# Fitting an antibody Fv to the helices and strand edge of a monooxygenase

The binder covers a surface of antibiotic biosynthesis monooxygenase from Roseobacteraceae in which charged helical residues lie beside a short loop and a largely nonpolar stretch of strand. The structures here are modeled, so every effect on binding is a prediction and not a measurement.

The target, possibly one domain of the full protein: MAVLVIAELKTAYERRDTLLEFVQTLAAHSRAEPGCLSYRPMLDVDQAGTIVIVEKWQSAAALEAHGQTAHMADFKAELGGVEVSIETFDIANPS

The starting Fv: VH: QVQLQESGPGLVKPSETLSLTCSISGVSVSSLLWSWIRQSPGKGLEWIGYITRSRRTFYNPSLKSRLTISVDTSKNQFSLKITSVTAADTAVYYCASPSPGTGDGFAYWGQGTPVTVSS VL: EIVLTQSPATLSVSPGGRASLSCRASQSIYIDLSWYQQKPGQAPRLVIYGTSNRATDISPRFSGSRSGTDFNLTISRMQSGDFAVYFCQQFLVAPLTFGQGTKLEIK

The two are predicted to dock like this:
Amino acid sequence: MAVLVIAELKTAYERRDTLLEFVQTLAAHSRAEPGCLSYRPMLDVDQAGTIVIVEKWQSAAALEAHGQTAHMADFKAELGGVEVSIETFDIANPS
Amino acid sequence: QVQLQESGPGLVKPSETLSLTCSISGVSVSSLLWSWIRQSPGKGLEWIGYITRSRRTFYNPSLKSRLTISVDTSKNQFSLKITSVTAADTAVYYCASPSPGTGDGFAYWGQGTPVTVSS
Amino acid sequence: EIVLTQSPATLSVSPGGRASLSCRASQSIYIDLSWYQQKPGQAPRLVIYGTSNRATDISPRFSGSRSGTDFNLTISRMQSGDFAVYFCQQFLVAPLTFGQGTKLEIK
């Protein structure tokens, strides 16, 4: 069962570009992980300080392994003052 | 092999500054995230703040601007200052850090140092 | 801030029995939850990280699990060294927060 993740990262607009640099580094590392099907950071057009990451993982196990990587630990440590919201969904893989 | 040890005065007068140092051995202070955590009967375990590997500091908003966490690479130490202390700052103070391979779990802890704020 | 609520506050278990401790997060923290054991006069000791991964030298009698925002620590075949206070802690984002603790005591 594949897993879809929608992560919202809300910060003050003045800090958005710095956060985006961390997100882009995270995305590059995450795309190289086993079981990462897609990893897409996006800017919210209506909320200037909000970055949305849409992720698709081959399995719950792949997502759990992603959560234990050094690049995730480094990224999360820099999120102080950022409002974080995460939703996960089990989805059927395309045939 | 990694060891952390807190040091500092055990008694501090109200309105003064609490200063603590964590001495680190077995790993470079530059290589990990380092955190201060305190524990009291009234508030349990309370995260104070941490300094990241990139040297950015993040503090608990409940303690506001009274905090300073800093690193001394030449002594392999990091420190905590809390200004304008009150009785509410009476606690056992721990330094702690995650290890590689434990995600964000704090695998390394000092023994803790009790601090009393009293006249 | 993310609030972690532990239950029960105190749990009495006979030696050799099984304990189940609960921690509920006030919002999704995915799997970013750790469990600590603390004995009187000692620092907390990491038992479980990332919901279900045992820390170094932790017995397989300890296991962790999650259902949504509800997390559990299970200890089977309780030994004398397992009676302690247990805390959960989230590291999704600063400010980091701890649960208030569950005291696991001998029946």
């Amino acid at each position: 069962m594949a897993v879809l993740v929608i992560a919202e990262l809300k910060t003050a607009y003045e800090r958005r570009d710095t956060l985006l640099e961390f997100v882009q580094t995270l995305a590059a590392h995450s795309r190289a992980e086993p079981g990462c099907l897609s990893y897409r950071p996006m800017l919210d057009v209506d909320q200037a300080g909000t970055i949305v990451i849409v992720e698709k993982w081959q399995s719950a196990a792949a997502l759990e392994a992603h959560g234990q990587t050094a690049h995730m630990a480094d990224f999360k440590a820099e999120l102080g003052g950022v409002e974080v919201s995460i939703e996960t969904f089990d989805i059927a893989n395309p045939s | 092999q990694v060891q952390l040890q807190e040091s500092g005065p055990g008694l501090v007068k109200p309105s003064e500054t609490l200063s603590l140092t964590c001495s680190i051995s077995g790993v470079s202070v530059s290589s990990l995230l380092w955190s201060w955590i305190r524990q009291s009967p009234g508030k349990g375990l309370e995260w104070i703040g941490y300094i990241t590997r990139s040297r950015r500091t993040f503090y608990n908003p409940s303690l506001k601007s009274r905090l300073t966490i800093s690193v001394d690479t030449s002594k392999n130490q990091f420190s905590l200052k809390i200004t304008s202390v009150t009785a509410a700052d009476t606690a056992v103070y721990y330094c702690a850090s995650p290890s590689p391979g434990t995600g964000d779990g704090f695998a390394y802890w000092g023994q803790g140092t009790p601090v009393t704020v009293s006249s | 801030e993310i609030v972690l609520t532990q239950s029960p506050a105190t749990l009495s278990v006979s030696p050799g029995g099984r304990a189940s401790l609960s921690c509920r997060a006030s919002q999704s923290i995915y799997i970013d939850l750790s469990w600590y054991q603390q004995k009187p006069g000692q620092a907390p000791r990491l038992v479980i990280y990332g919901t279900s991964n045992r820390a170094t030298d932790i017995s397989p009698r300890f296991s962790g699990s999650r259902s949504g925002t509800d997390f559990n620590l299970t200890i089977s075949r309780m030994q004398s060294g397992d009676f302690a206070v247990y805390f959960c802690q989230q590291f999704l984002v600063a400010p980091l927060t701890f649960g208030q603790g569950t005291k696991l005591e001998i029946k």

Numbering is sequential along each chain. H: and L: mark the binder's heavy and light chains, and target residues have no prefix. At the outset, CDR-H2 lies over D74, A77 and E78, while CDR-H3 and CDR-L1 both reach K76. The light chain also covers L63, E64, L79 and V84. Each mutant is built on the best design so far and compared with it.

## Nonpolar contacts near G80, V84 and L63

If the binder takes on H:F58L+L:L92I, its engagement with the target will likely be severely impaired. In the starting design, the ring of H:F58 rests against E78 and G80, and L:L92 in CDR-L3 lies against V84. The mutant cannot be placed reliably on the target. Both substitutions are nonpolar, so the loss may reflect shape, whether the missing flat ring or isoleucine's branch near the backbone.

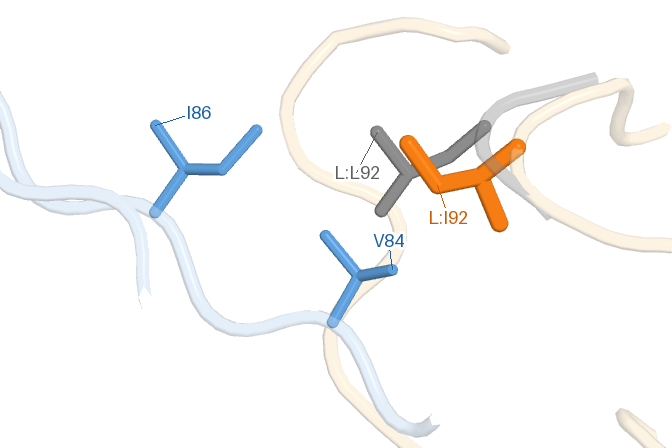
L:L92I beside V84 and I86, with the old side chain in gray, the new one in orange and target residues in blue. These views use one predicted model apiece and draw its polar contacts as dashes; only those that persist from model to model count as bonds in the text.

The predicted affinity conferred by H:T102I+L:Y30F exceeds that of the starting design. In CDR-L1, L:Y30 touches L63 and T88, and phenylalanine keeps the L63 contact. Shedding a hydroxyl may suit that leucine neighbor. Position H:102 in CDR-H3 makes no lasting contact with either side chain, and the gain cannot be assigned to one substitution. Both are carried forward in the best design so far.

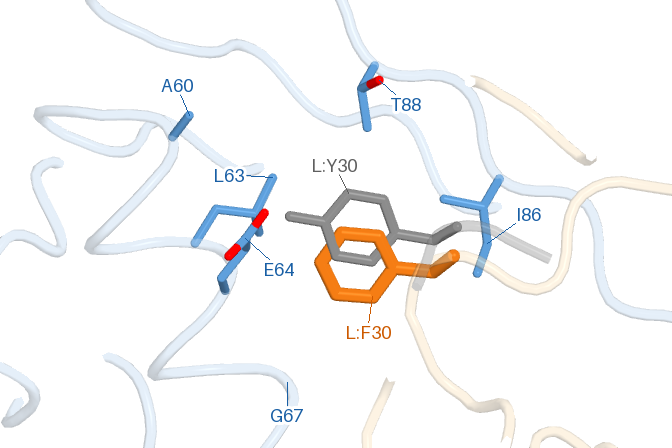
L:Y30F among target residues that include L63, I86 and T88.

The model suggests that L:F30W+L:V93F leaves affinity for the target far lower than before. L:F30 sits against L63 and L:V93 against L79 and V84, but the mutant has no dependable bound arrangement. Both side chains grow, and either could overfill its site.

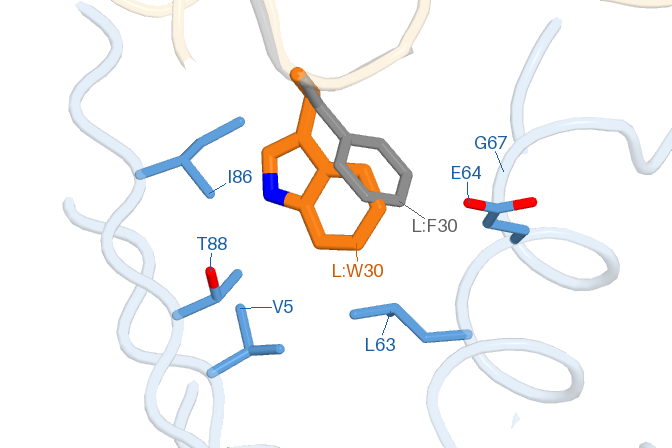
L:F30W laid onto the earlier design's pose, near L63, E64, I86 and T88.

## The charged helical face and its borders

H:D104T+L:I31R probably impairs binding. Threonine gives up the salt bridge from H:D104 to K76 and hydrogen-bonds to Q68 instead. Arginine exchanges the close fit of L:I31 against E64 and G67 for a salt bridge to E64. Farther away, H:Y50 and H:T52 lose their hydrogen bonds to A77 and E78. The new interactions apparently do not repay these losses.

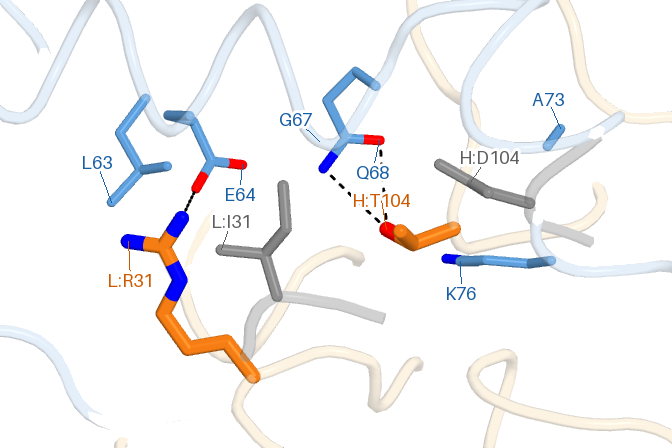
H:D104T+L:I31R with E64, G67, Q68 and K76.

H:R53G+H:G101P: a much worse binder, by prediction. H:R53 in CDR-H2 forms a salt bridge with D74, which glycine cannot replace. Position H:101 has no stable contact before or after, although proline could constrain CDR-H3. The lost charge pair is the visible cost, but it may not be the only one.

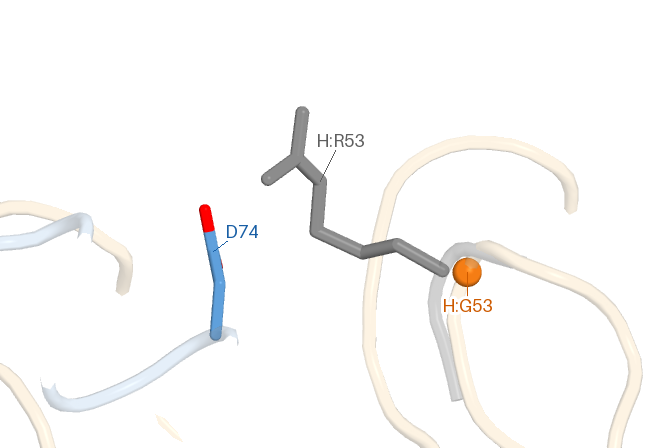
H:R53G beside D74.

With H:R53W+L:L92T, the predicted affinity of the binder for the target falls steeply. No reliable complex emerges. Tryptophan offers D74 bulk but no positive charge. Threonine is shorter and more polar than L:L92, which in the best design so far spans V84 and I86. Either mismatch could be responsible.

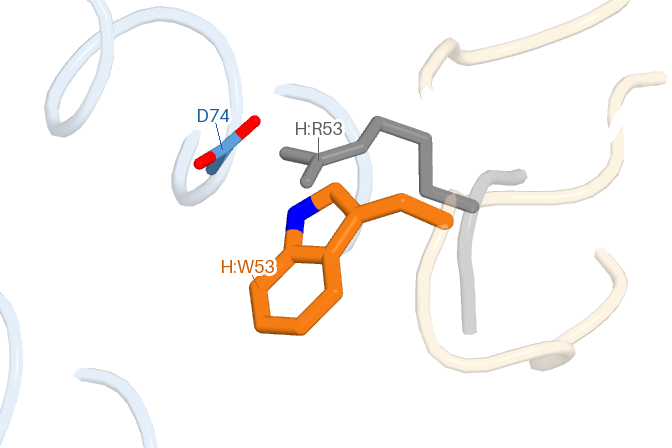
H:R53W next to D74.

If the binder takes on H:R56K+H:F58M, its engagement with the target will likely be greatly weakened. H:R56 forms a salt bridge with E78, and H:F58 covers E78 and G80. The mutant's placement is too uncertain for its contacts to be read. Lysine preserves the charge, so the trouble may lie in its different hydrogen-bonding geometry or in the loss of the ring at H:58.

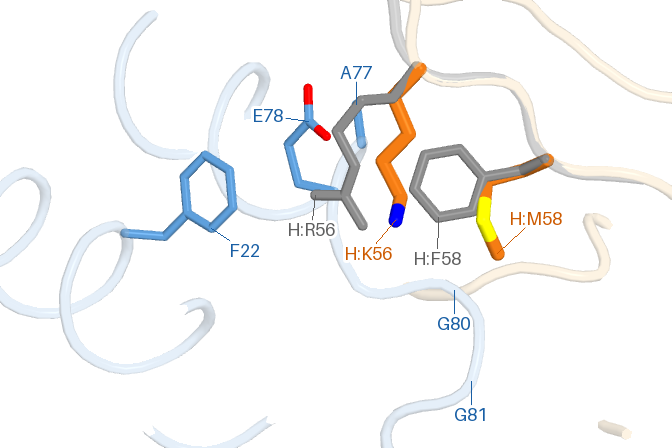
H:R56K+H:F58M laid onto the earlier design's pose, near F22, E78 and G80.

The modeled affinity conferred by H:G103Y+L:L92P trails that of the best design so far by a wide margin. H:G103 only grazes A73, whereas tyrosine lies against T69, A70 and A73, and H:R56 now meets F22. Proline at L:92, however, touches K76 in place of V84 and I86. The added helix contacts may be a poor exchange for the hold on the strand.

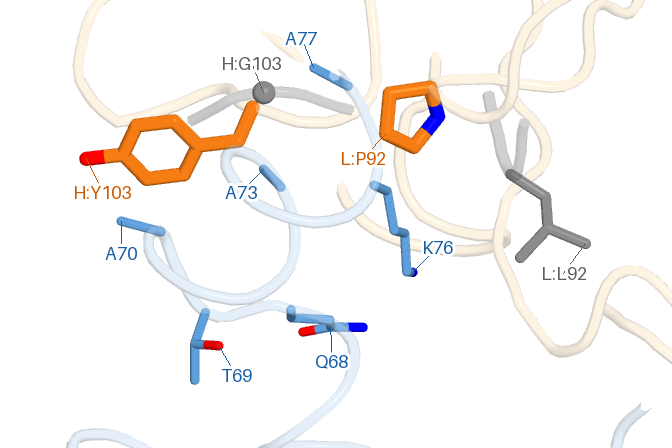
H:G103Y+L:L92P with the old binder laid onto the new pose, near T69, A70, A73 and K76.

The model suggests that H:R53S+L:I31L leaves affinity for the target lower than before. Serine loses the D74 salt bridge, and leucine keeps the E64 contact of L:I31 but not the one with G67. Q68 switches its hydrogen bond from L:N53 to H:D104, and L:F30 reaches T88. The missing salt bridge is again a plausible cause, though a looser fit at L:31 could contribute.

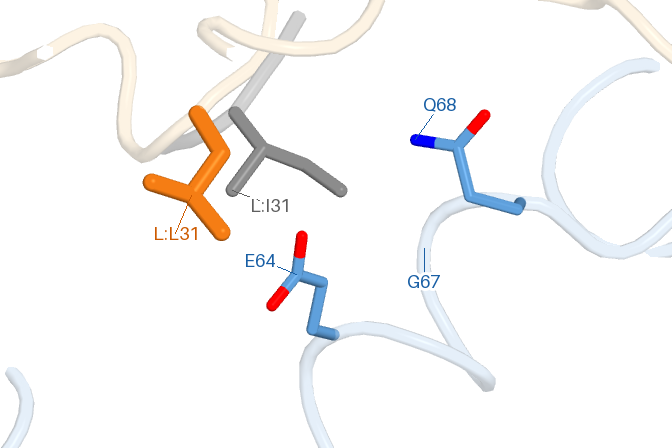
L:I31L beside E64, G67 and Q68.

H:T52N+H:R53E probably impairs binding severely. Asparagine keeps the hydrogen bond that H:T52 makes to E78 and adds one to the A77 backbone, but it lacks threonine's snug fit against both residues. Glutamate puts a negative charge beside D74, presumably turning attraction into repulsion. The hydrogen bonds from H:S54 to E78 and from L:N53 to Q68 also disappear.

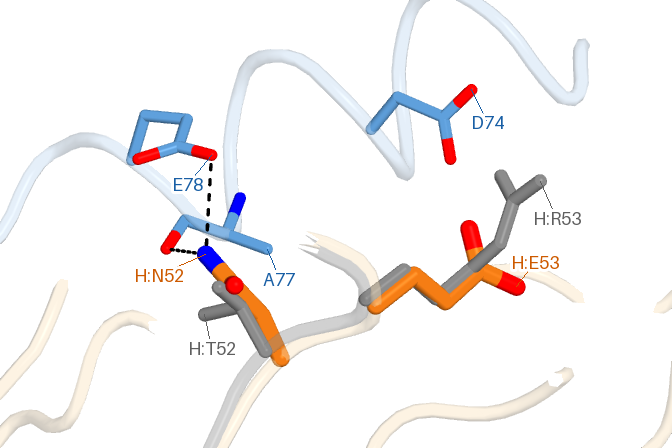
H:T52N+H:R53E with D74, A77 and E78.

## K76, A77 and the strand edge

L:D32L+L:L92Y: a far worse binder in the prediction. L:D32 lies along K76 and forms a salt bridge with it, which leucine cannot do. Tyrosine brings a larger, rigid group to the leucine site beside V84 and I86. The model settles on no convincing complex, so these remain competing explanations.

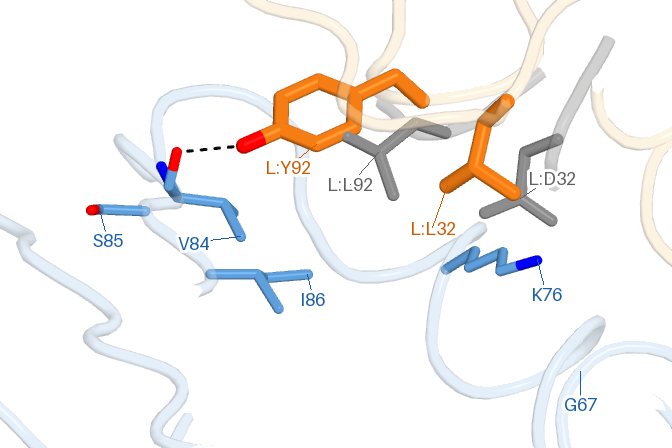
L:D32L+L:L92Y near K76, V84 and I86.

With H:Y50F+L:S28L, the computed affinity of the binder for the target drops sharply. Phenylalanine still touches A77 but lacks the hydroxyl that bonds H:Y50 to its backbone. Leucine at L:28 loses serine's glancing contact with I86. The binder also moves on the target, making new contacts while H:T52 lets go of A77 and E78. The tyrosine hydroxyl may help hold CDR-H2 in position, although its removal is not tested alone.

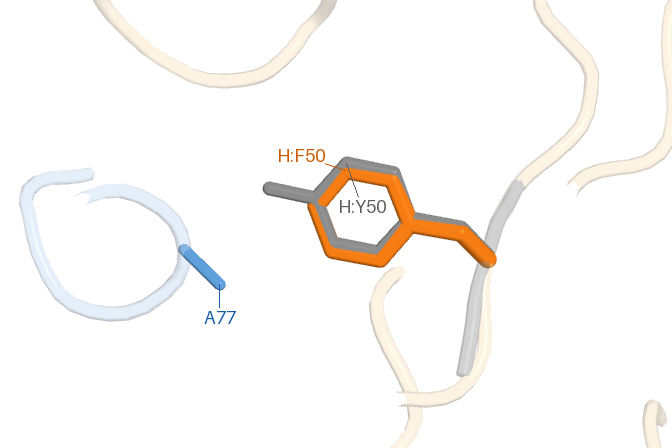
H:Y50F beside A77, with the old binder laid onto the new pose.

If the binder takes on H:G101S+L:S28T, its engagement with the target will likely be preserved. Threonine at L:28 makes fuller contact with I86 than serine does, while H:101 still has no persistent partner. These small polar side chains seem tolerated, but they bring no clear gain and are not carried forward.

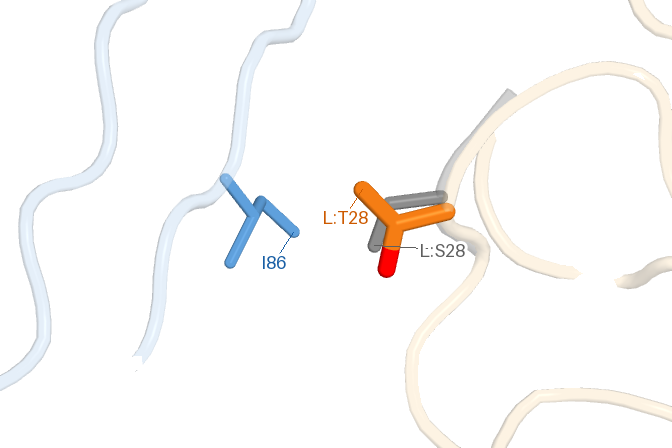
L:S28T next to I86.

## Around E78 and across the light-chain loops

The predicted affinity conferred by H:S54R+H:R56N exceeds that of the best design so far. H:S54 hydrogen-bonds to E78, whereas the longer arginine lies against both E78 and F22. At H:56, asparagine replaces the salt bridge to E78 with a hydrogen bond. The pair may succeed by covering more surface while still giving E78 a polar partner. Both substitutions join H:T102I+L:Y30F in the new best design so far.

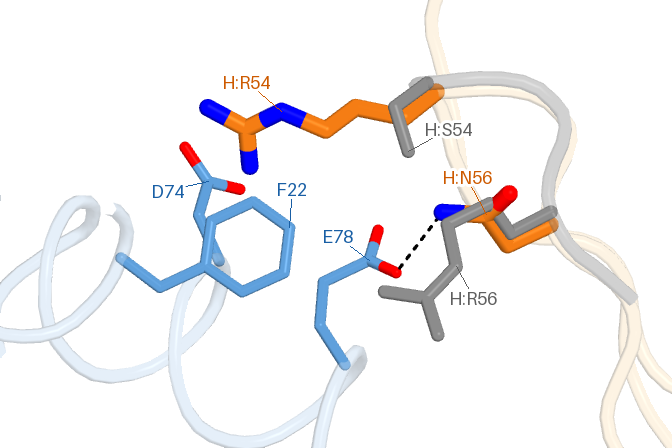
H:S54R+H:R56N with F22, D74 and E78.

The model suggests that H:D104R+L:L92K leaves affinity for the target much lower than before. The mutant finds no trustworthy position on the target. Arginine reverses the charge that pairs with K76, and lysine puts a charge where leucine meets V84 and I86. Each is a chemically plausible cause.

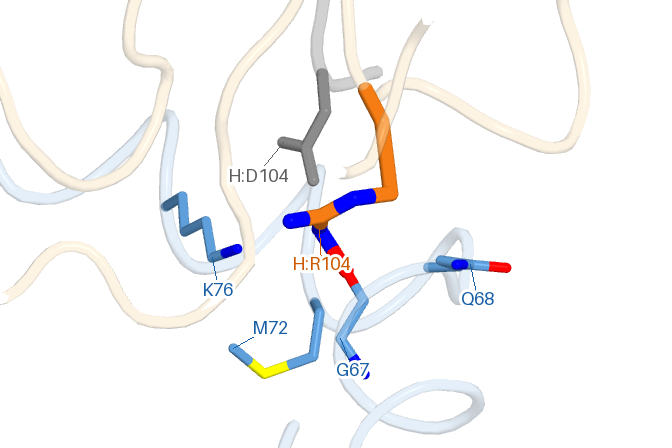
H:D104R near Q68, M72 and K76.

L:F30M+L:A94S probably impairs binding greatly. Methionine keeps the L63 contact of L:F30 and adds I86. In CDR-L3, L:A94 brushes G80 and G81, while serine brushes only G80. These modest changes do not explain so large a loss, though a rigid ring may serve better at L:30 than a flexible chain.

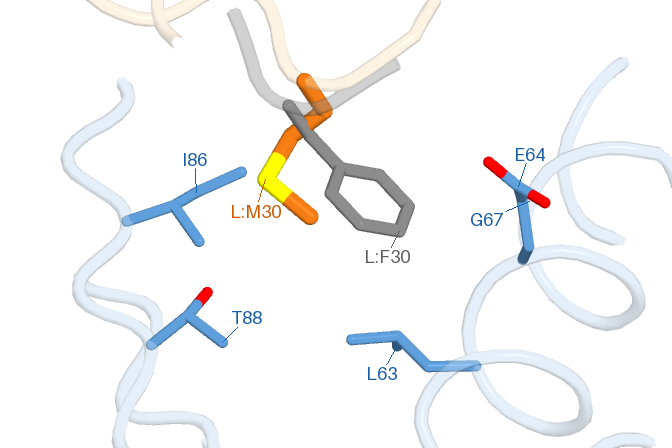
L:F30M among residues that include L63, I86 and T88.

H:T57P+H:P100D: no appreciable change in predicted binding. Neither position holds a contact with the target before or after substitution, which may explain the tolerance. A hydrogen bond from the L:G50 backbone to Q68 is lost without evident cost. The pair is not retained.

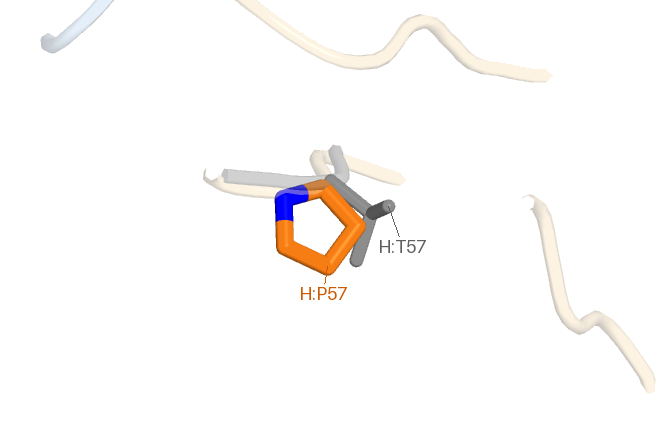
H:T57P, with no target residue close enough to be drawn.

With L:S52A+L:L92E, the expected affinity of the binder for the target falls a long way. The bound arrangement becomes unresolved. L:S52 in CDR-L2 has no regular target partner, so suspicion falls mainly on glutamate, whose charge is poorly suited to V84 and I86. An indirect effect of L:S52A cannot be excluded.

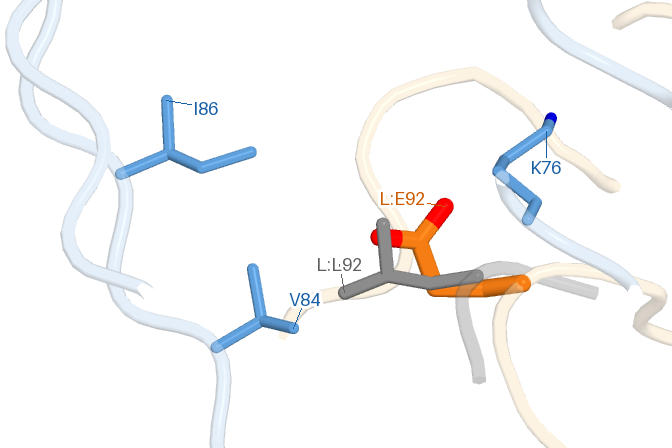
L:L92E near K76, V84 and I86.

## The interface as a whole

The best design overall carries H:S54R+H:R56N+H:T102I+L:Y30F. It is predicted to bind far better than the starting design, with moderate confidence in its modeled interface.

Its sequence: VH: QVQLQESGPGLVKPSETLSLTCSISGVSVSSLLWSWIRQSPGKGLEWIGYITRRRNTFYNPSLKSRLTISVDTSKNQFSLKITSVTAADTAVYYCASPSPGIGDGFAYWGQGTPVTVSS VL: EIVLTQSPATLSVSPGGRASLSCRASQSIFIDLSWYQQKPGQAPRLVIYGTSNRATDISPRFSGSRSGTDFNLTISRMQSGDFAVYFCQQFLVAPLTFGQGTKLEIK

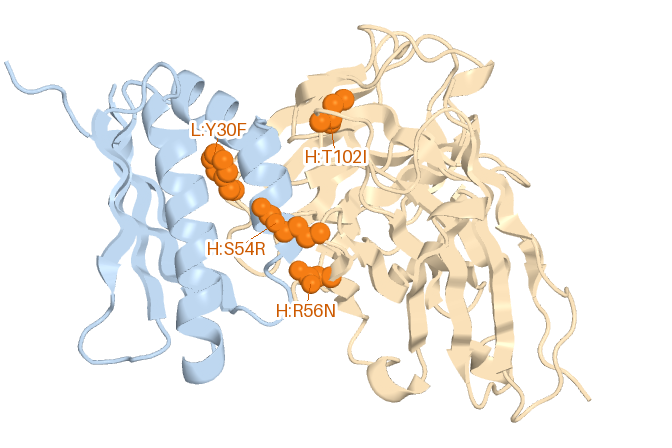
The final complex, with the target in pale blue, the binder in pale orange and the side chains that differ from the start as orange spheres.

On the helical face, the predictions favor complementary charges: arginine at H:53 for D74, and aspartates at H:104 and L:32 for K76. Around A77 and E78 they favor hydrogen bonds combined with close packing, supplied by H:Y50, H:T52 and the pairing of H:R54 with H:N56. The long arginine also reaches F22, and the ring of H:F58 covers E78 and G80.

In the light chain, the predictions favor nonpolar side chains of particular shapes: phenylalanine at L:30 against L63, isoleucine at L:31 against E64, G67 and Q68, leucine at L:92 against V84 and I86, and valine at L:93 against L79 and V84. L:Q27 and L:S28 add hydrogen bonds to the strand's backbone. Every mutant that replaces H:R53, H:F58 or L:L92 fares worse, although each carries a second substitution, so no single residue is proved essential.

The changes to avoid, on these predictions, are removing or reversing the charges facing D74 and K76, dropping the hydroxyl that bonds to A77, and altering the size, shape or polarity of the side chains over V84 and I86. Extra contacts elsewhere do not appear to make up for losing these.